# Nanobody variants against a bacterial rhodanese domain-containing protein

Target, a bacterial rhodanese domain-containing protein (possibly one domain of it): MYEITPAEAKARLEAGEAKLIDVRERVEWETARIEGSELVPMGDLRQELQRLEALAEESLLVIVCHHGVRSLRVVNWLRSQGVDNCVSMAGGIERWSTQVDAAVPRY

Starting nanobody, numbered sequentially along the chain: QVQLVESGGALVQPGGSLRLSCAASGFTISGKLARWYRQAPGKEREWVAGMLSGNSPPSYEDSVKGRFTISRDDARNTVYLQMNSLKPEDTAVYYCNVLDDDEYWGQGTQVTVSS

Folding the sequences together gives this model.
Amino acid sequence: MYEITPAEAKARLEAGEAKLIDVRERVEWETARIEGSELVPMGDLRQELQRLEALAEESLLVIVCHHGVRSLRVVNWLRSQGVDNCVSMAGGIERWSTQVDAAVPRY
Amino acid sequence: QVQLVESGGALVQPGGSLRLSCAASGFTISGKLARWYRQAPGKEREWVAGMLSGNSPPSYEDSVKGRFTISRDDARNTVYLQMNSLKPEDTAVYYCNVLDDDEYWGQGTQVTVSS
Repeated sequence: MYEITPAEAKARLEAGEAKLIDVRERVEWETARIEGSELVPMGDLRQELQRLEALAEESLLVIVCHHGVRSLRVVNWLRSQGVDNCVSMAGGIERWSTQVDAAVPRY
Repeated sequence: QVQLVESGGALVQPGGSLRLSCAASGFTISGKLARWYRQAPGKEREWVAGMLSGNSPPSYEDSVKGRFTISRDDARNTVYLQMNSLKPEDTAVYYCNVLDDDEYWGQGTQVTVSS
């Protein structure tokens, strides 16, 4: 499975079974973000690969972006590098805002 | 045919001002991250300014803060860069960039600041 719904992602995060990785740019993250998320812009992924691999050994990595498009590319890339315990959050922060937590601003 | 087209690059004296425009066609810029980059001869392309939406504060590279202003008109599908107090080190090709689901680059416009 390459994707997870926002509702399922929330359940896994609340259970302590997942880590939320936001791959947007800093200005996007500063404008709207999911509490507890860690910012790792797409351009930093190569230098962060070893650390992300280690995190994935302990928890499911839920990769998020604005609409789920960039994050799906990131999941494809991570799995190509041997990091298999990762999924993209379908619909991104936009869908999280509309379906899970309206306090997260839309843009 | 999707494209970004920059305009407004010119030769200007130190201390002068220029306004760059970036017109998008084939897609809308609303809800997307608009950015300006520049590349001086022999150097890597560097980020200059970014602006997510008209409601969000813009951000700037330290060397241009207070001199450059990014703005956007989403109804006209256009991004702008107002450049004041120009210095010779601002000489570069300036590129417009728009990012969300996809990343779009313009072809660039030349700015030359010379006495």

All structures and binding effects described here were predicted by computation, and none was measured.

1. D101H changed a CDR3 aspartate of the nanobody that hydrogen-bonded to target H67, lay against H67 and V69, and made a backbone hydrogen bond with R73. The variant was predicted to bind far worse than the starting design, which served as the reference. It could not be placed reliably on the target. The larger, mostly neutral histidine may have been unable to reproduce the bond to H67.

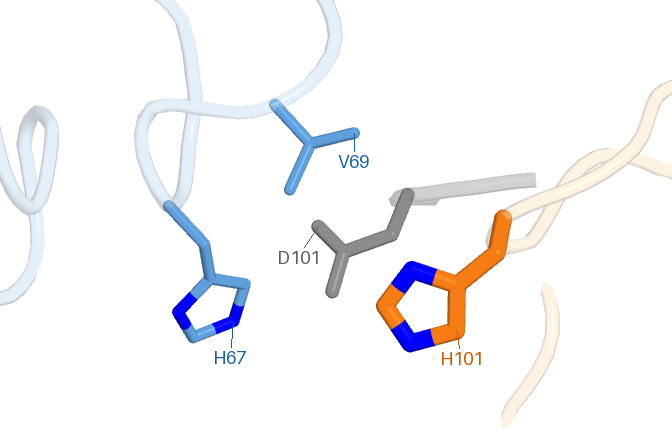
D101H is shown beside target H67 and V69, with the old side chain in gray, the new one in orange and target residues in blue. Dashes in these pictures mark polar contacts in a single prediction; the text follows the consensus of the predictions, so the two can differ.

2. G31D put an acidic side chain on a CDR1 glycine that only grazed target H66 and Y107. This variant was expected to be a weaker binder than the reference. Its binding mode was uncertain, so the cost could have come from the charge, the added bulk or the loss of glycine's backbone freedom.

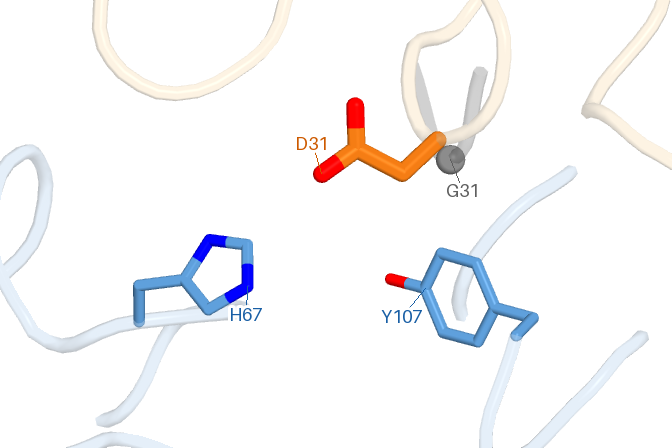
G31D is shown with target H67 and Y107.

3. D100S shortened a CDR3 aspartate that hydrogen-bonded to target H66 and H67, rested on H66, and held R70 through a salt bridge and a backbone hydrogen bond. It also sat near the like-charged target E28. Much worse binding was predicted, and no dependable complex emerged. Any relief of repulsion from E28 was probably outweighed by losing the carboxylate's interactions.

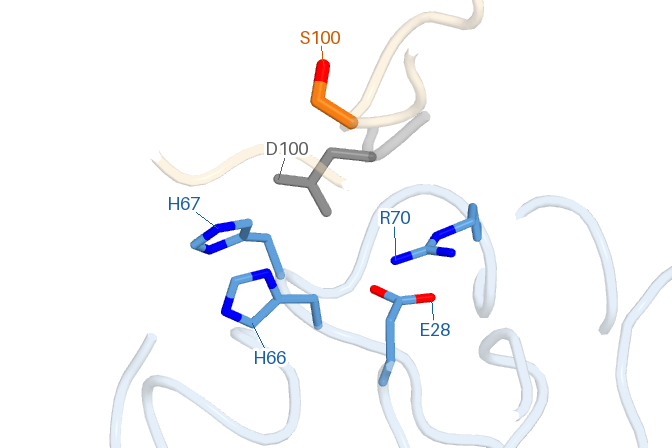
D100S is shown with target E28, H66, H67 and R70.

4. D100T replaced the same aspartate, the partner of target H66, H67 and R70, with a branched hydroxyl side chain. The variant was expected to be a far weaker binder, and its position on the target was unresolved. Threonine can form hydrogen bonds, but like serine it lacks the charge that presumably suited R70.

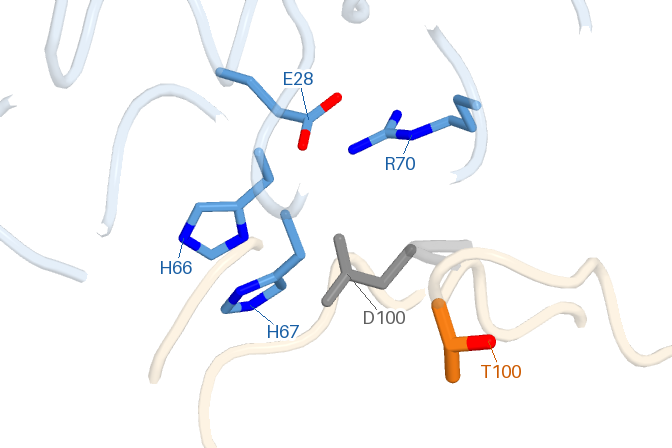
D100T is shown among target E28, H66, H67 and R70.

5. G31F introduced an aromatic ring where the CDR1 glycine had brushed target H66 and Y107. It was predicted to bind worse than the reference, with no trustworthy placement. Since both an acidic and a hydrophobic residue had been unfavorable here, charge alone seemed an unlikely explanation.

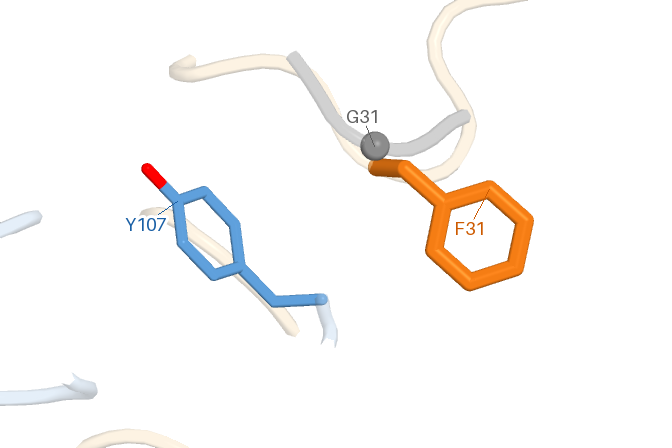
G31F is shown beside target Y107.

6. D102Y exchanged a CDR3 aspartate, salt-bridged to target R73, for tyrosine. The variant was predicted to bind better and became the reference. The salt bridge was gone, and Y102 instead lay against V69 in a target helix. Covering this hydrophobic side chain may have been worth more than the ion pair, since charged groups must give up favorable interactions with water to pair.

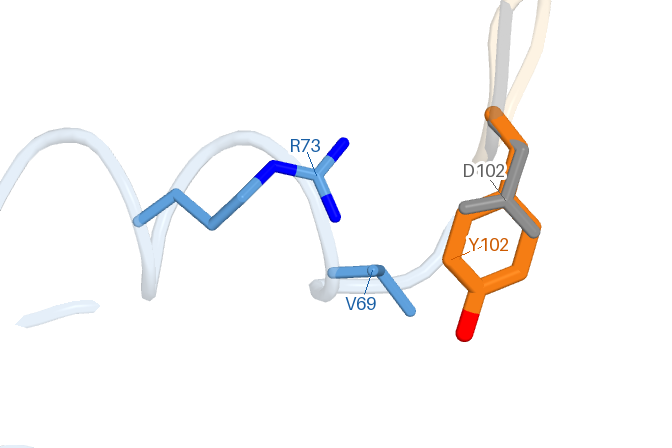
D102Y is shown with target V69 and R73.

7. S56T added a methyl group to a CDR2 serine in marginal contact with target T31. Predicted binding was about the same as for the D102Y reference, and the mutation was not kept. T56 sat more fully against T31, but that small gain in contact apparently counted for little.

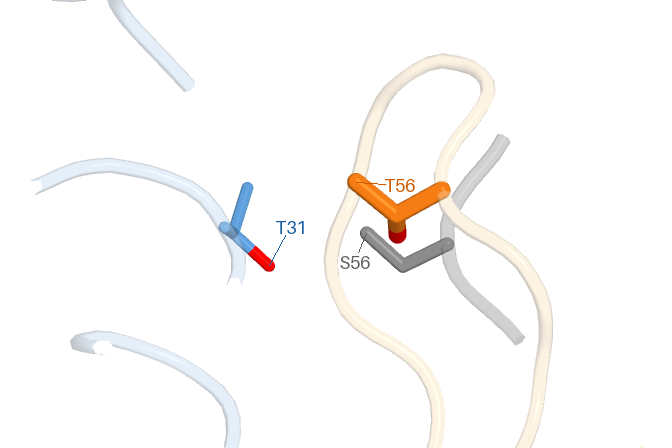
S56T is shown next to target T31.

8. D100I placed a hydrophobic side chain at the CDR3 position that bonded to target H66, H67 and R70. The result was expected to be a much weaker binder, and it had no reliable bound arrangement. Isoleucine's side chain offers neither hydrogen bonds nor charge, which probably left this polar patch of the target without a partner.

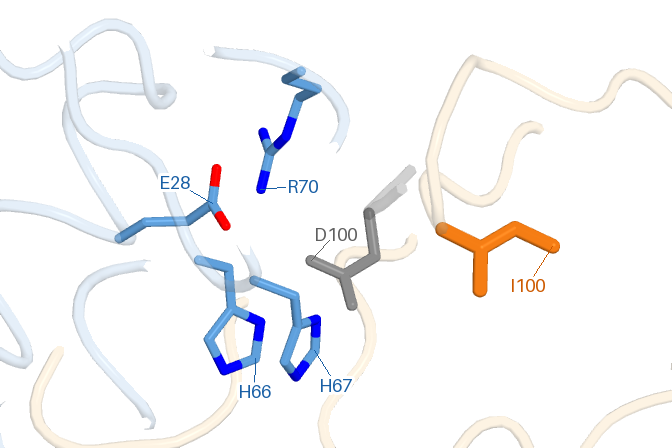
D100I is shown laid onto the earlier design's pose, with target E28, H66, H67 and R70.

9. R35Y replaced a CDR1 arginine that touched target E25 only lightly in the reference, although the two had formed a salt bridge in the starting design. The variant was predicted to bind far worse and could not be positioned with confidence. The light contact alone did not explain so large a loss. R35 may have supplied a useful positive charge near E25 or supported the surrounding nanobody structure.

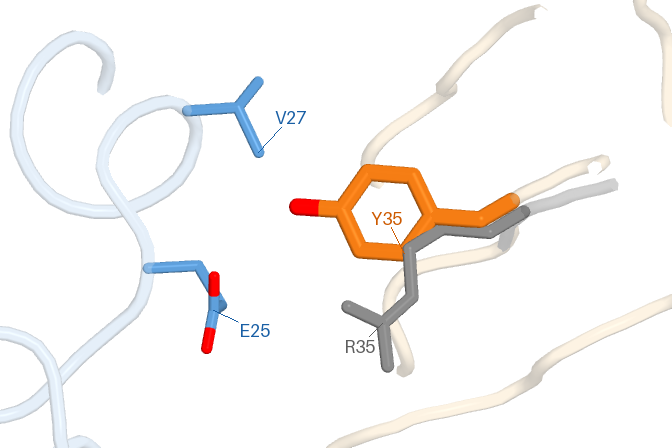
R35Y is shown with target E25 and V27.

10. G31A added just a methyl group to the CDR1 glycine that skimmed target H66 and Y107. A weaker binder was expected. A31 kept the same faint contacts, so these did not account for the change. Together with the aspartate and phenylalanine results, this suggested that the loop needed a backbone shape or a close fit that glycine allowed best.

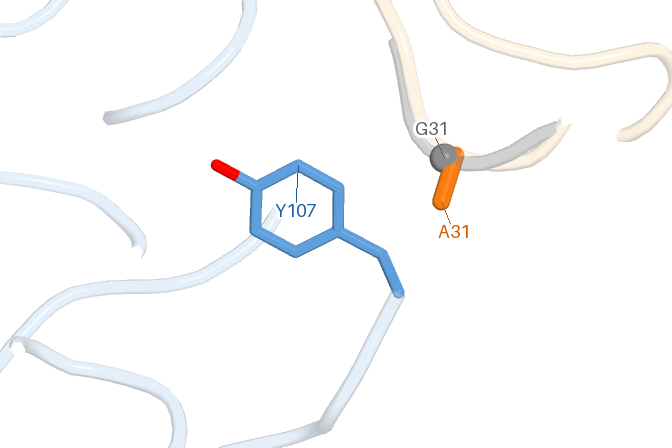
G31A is shown near target Y107.

11. S56V made the CDR2 serine at the edge of target T31 hydrophobic. The variant was predicted to bind about as well as the reference, which stayed in place. V56 made only glancing contacts with target V27 and T31. With threonine and valine both tolerated, this position seemed to contribute little.

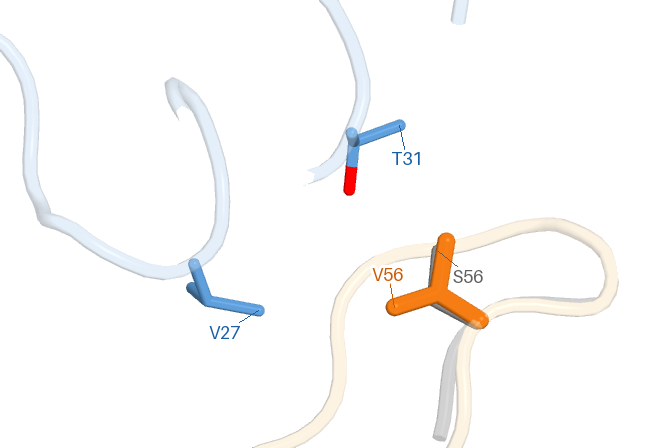
S56V is shown with target V27 and T31.

12. S53T altered a CDR2 serine that had no consistent contact with the target. This variant was expected to be a stronger binder, and the reference now carried both S53T and D102Y. T53 just reached target Y107. That slight contact may have helped, or the branched side chain may have steadied the loop next to nanobody L52, which also met Y107.

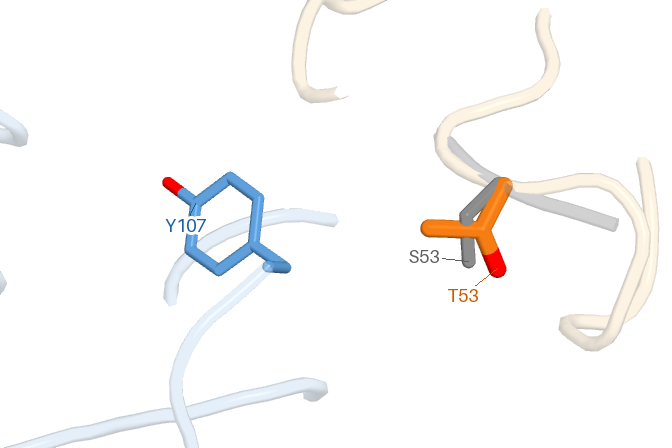
S53T is shown beside target Y107.

13. Y102K substituted lysine for the CDR3 tyrosine, which in this reference lightly touched target V69 and R73. Binding was predicted to be far worse. K102 made no lasting contact with the target. Unlike either aspartate or tyrosine, it brought a positive charge near R73, and repulsion probably added to the loss of the ring beside V69.

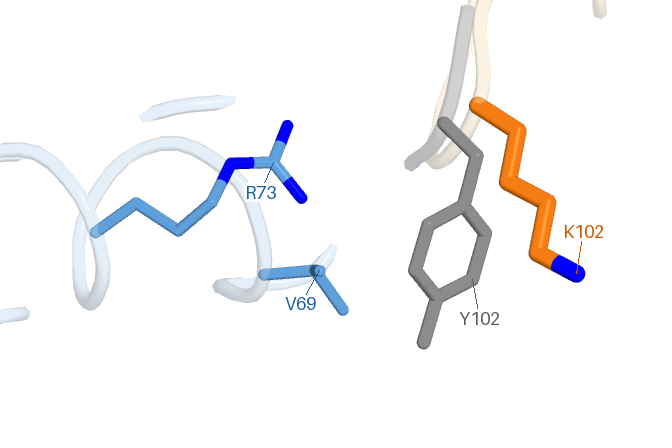
Y102K is shown with target V69 and R73.

14. S30R put a long, basic side chain in place of a CDR1 serine that did not regularly touch the target. The variant was predicted to bind better, so S30R joined S53T and D102Y in the reference. R30 had no persistent target partner either, and the contacts did not explain the gain. Longer-range attraction to acidic target residues or an effect on CDR1 shape were possibilities.

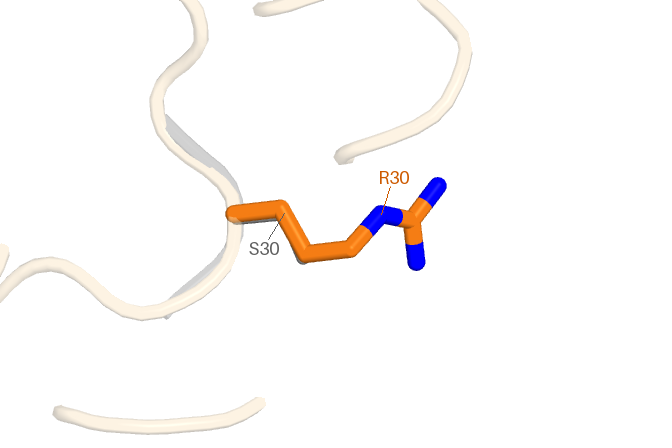
S30R is shown with no target residue close enough to be drawn.

15. G31Y placed tyrosine at the CDR1 glycine, now next to R30 and still in faint contact with target H66 and Y107. It was expected to be a far weaker binder than the reference. Y31 did rest against Y107, but the added contact apparently failed to offset the cost of replacing glycine.

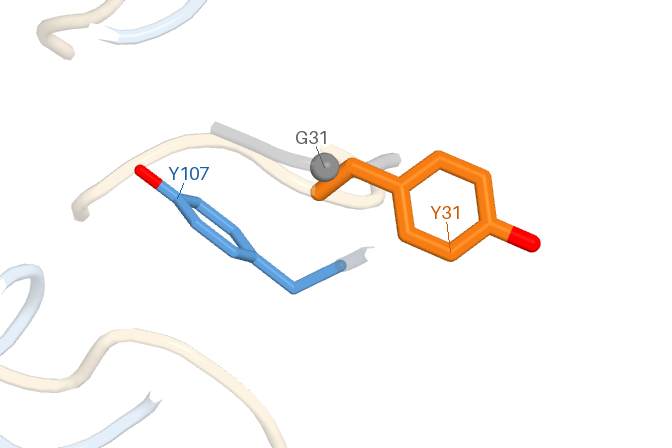
G31Y is shown next to target Y107.

16. D100E kept the charge but lengthened the CDR3 side chain that hydrogen-bonded to target H66 and H67 and formed a salt bridge with R70. The variant was predicted to bind much worse. E100 lay against both histidines and retained the H67 hydrogen bond and the backbone bond with R70, but lost the H66 hydrogen bond and the salt bridge. Nanobody D101 also lost its bond to target H67, and Y102 its contact with target V69. The extra methylene probably misplaced the carboxylate and disturbed the loop, implying that length mattered as well as charge.

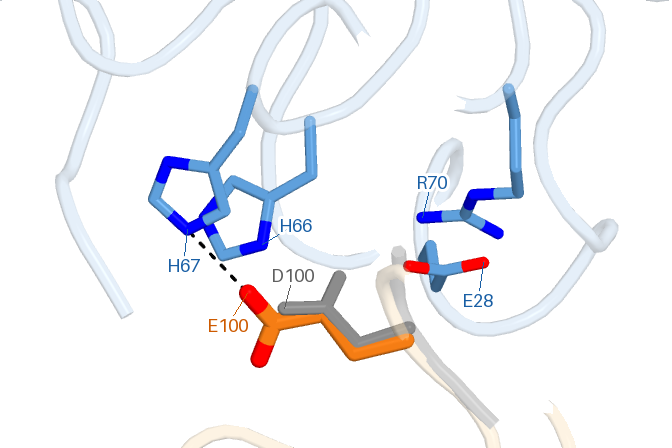
D100E is shown with target E28, H66, H67 and R70.

17. G31D was made again, this time in the reference carrying S30R, S53T and D102Y, where the glycine still grazed target H66 and Y107. Here it was expected to give a much weaker binder. D31 settled against Y107, as tyrosine had. The preference for glycine thus persisted in the new background, consistent with a constraint on loop shape or space.

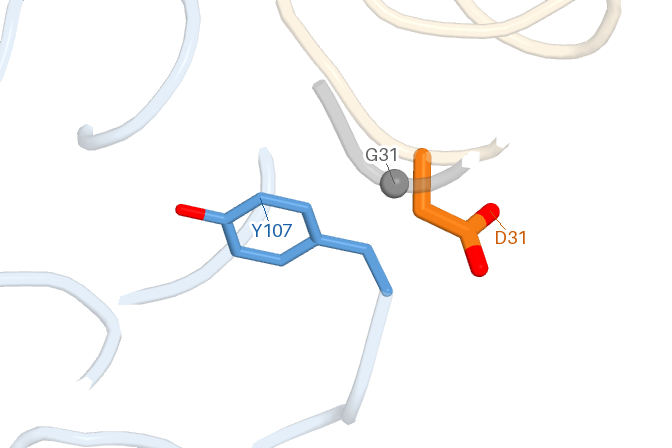
G31D is shown beside target Y107.

18. L52N swapped a CDR2 leucine that lay against target E28, T31 and Y107 for a polar residue of similar size. The variant was predicted to bind worse. N52 stayed against E28 and Y107 and hydrogen-bonded to T31. Elsewhere, nanobody L33 gained contact with target E28, T53 sat more closely on Y107, and S56 hydrogen-bonded to T31, while Y102 lost its contact with V69. The new interactions probably did not repay the loss of nonpolar packing by L52 and Y102.

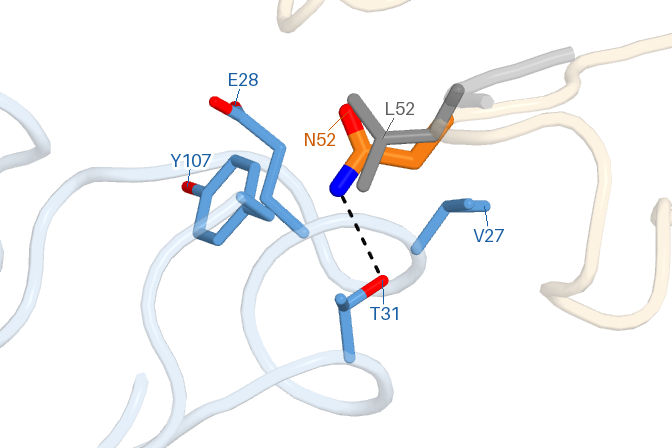
L52N is shown with target V27, E28, T31 and Y107.

19. G54T gave a branched side chain to a CDR2 glycine with no sustained target contact. Predicted binding was essentially unchanged, and the mutation was not carried forward. T54 did not engage the target either. Unlike G31, this glycine appeared to be replaceable, at least by threonine.

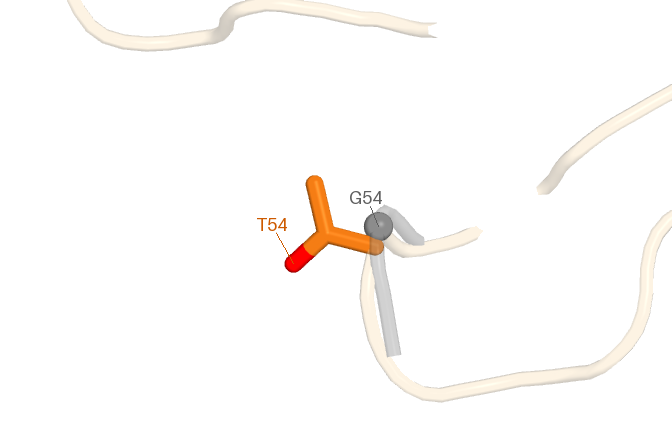
G54T is shown without target residues, as none lay near enough to draw.

The best design overall was variant 14, which combined S30R, S53T and D102Y. It was predicted to bind far better than the starting nanobody, and its interface was modelled with confidence.

Final nanobody: QVQLVESGGALVQPGGSLRLSCAASGFTIRGKLARWYRQAPGKEREWVAGMLTGNSPPSYEDSVKGRFTISRDDARNTVYLQMNSLKPEDTAVYYCNVLDDYEYWGQGTQVTVSS

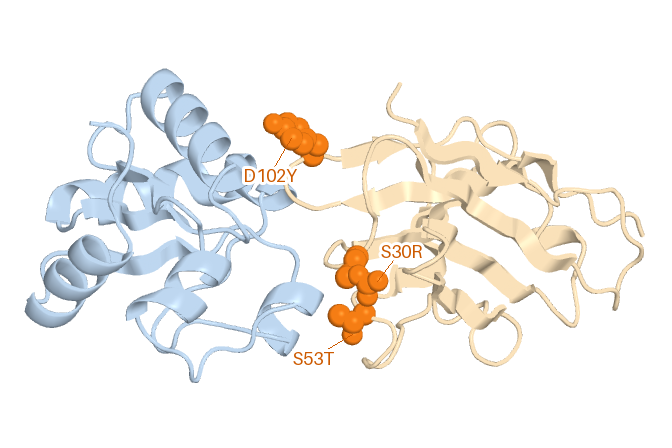
The whole final complex is shown with the target in pale blue, the nanobody in pale orange and the side chains that differ from the start as orange spheres.

The predictions favored a binder whose CDR3 closely matched the target patch formed by H66, H67, V69 and R70. Position 100 needed aspartate, which bonded to both histidines and paired with R70; small polar, hydrophobic and longer acidic replacements were all strongly disfavored. D101, which met target H67, V69 and R73, was much preferred to histidine, the only alternative tried. At 102, a tyrosine against target V69 was favored over the original salt-bridging aspartate, and strongly favored over lysine.

In the rest of the modelled interface, nanobody R35 formed a salt bridge with target E25, L33 lay against E25 and V27, L99 against E25, and L52 against E28, T31 and Y107. The predictions favored the basic arginine over tyrosine at 35 and the nonpolar leucine over asparagine at 52, while L33 and L99 were not varied. At the margins they favored arginine at 30 and threonine at 53, and were indifferent to the mutations tried at 54 and 56. They argued against replacing nanobody G31, disturbing D100, D101 or R35, placing a positive charge at 102, or trading the nonpolar contact of L52 for hydrogen bonds.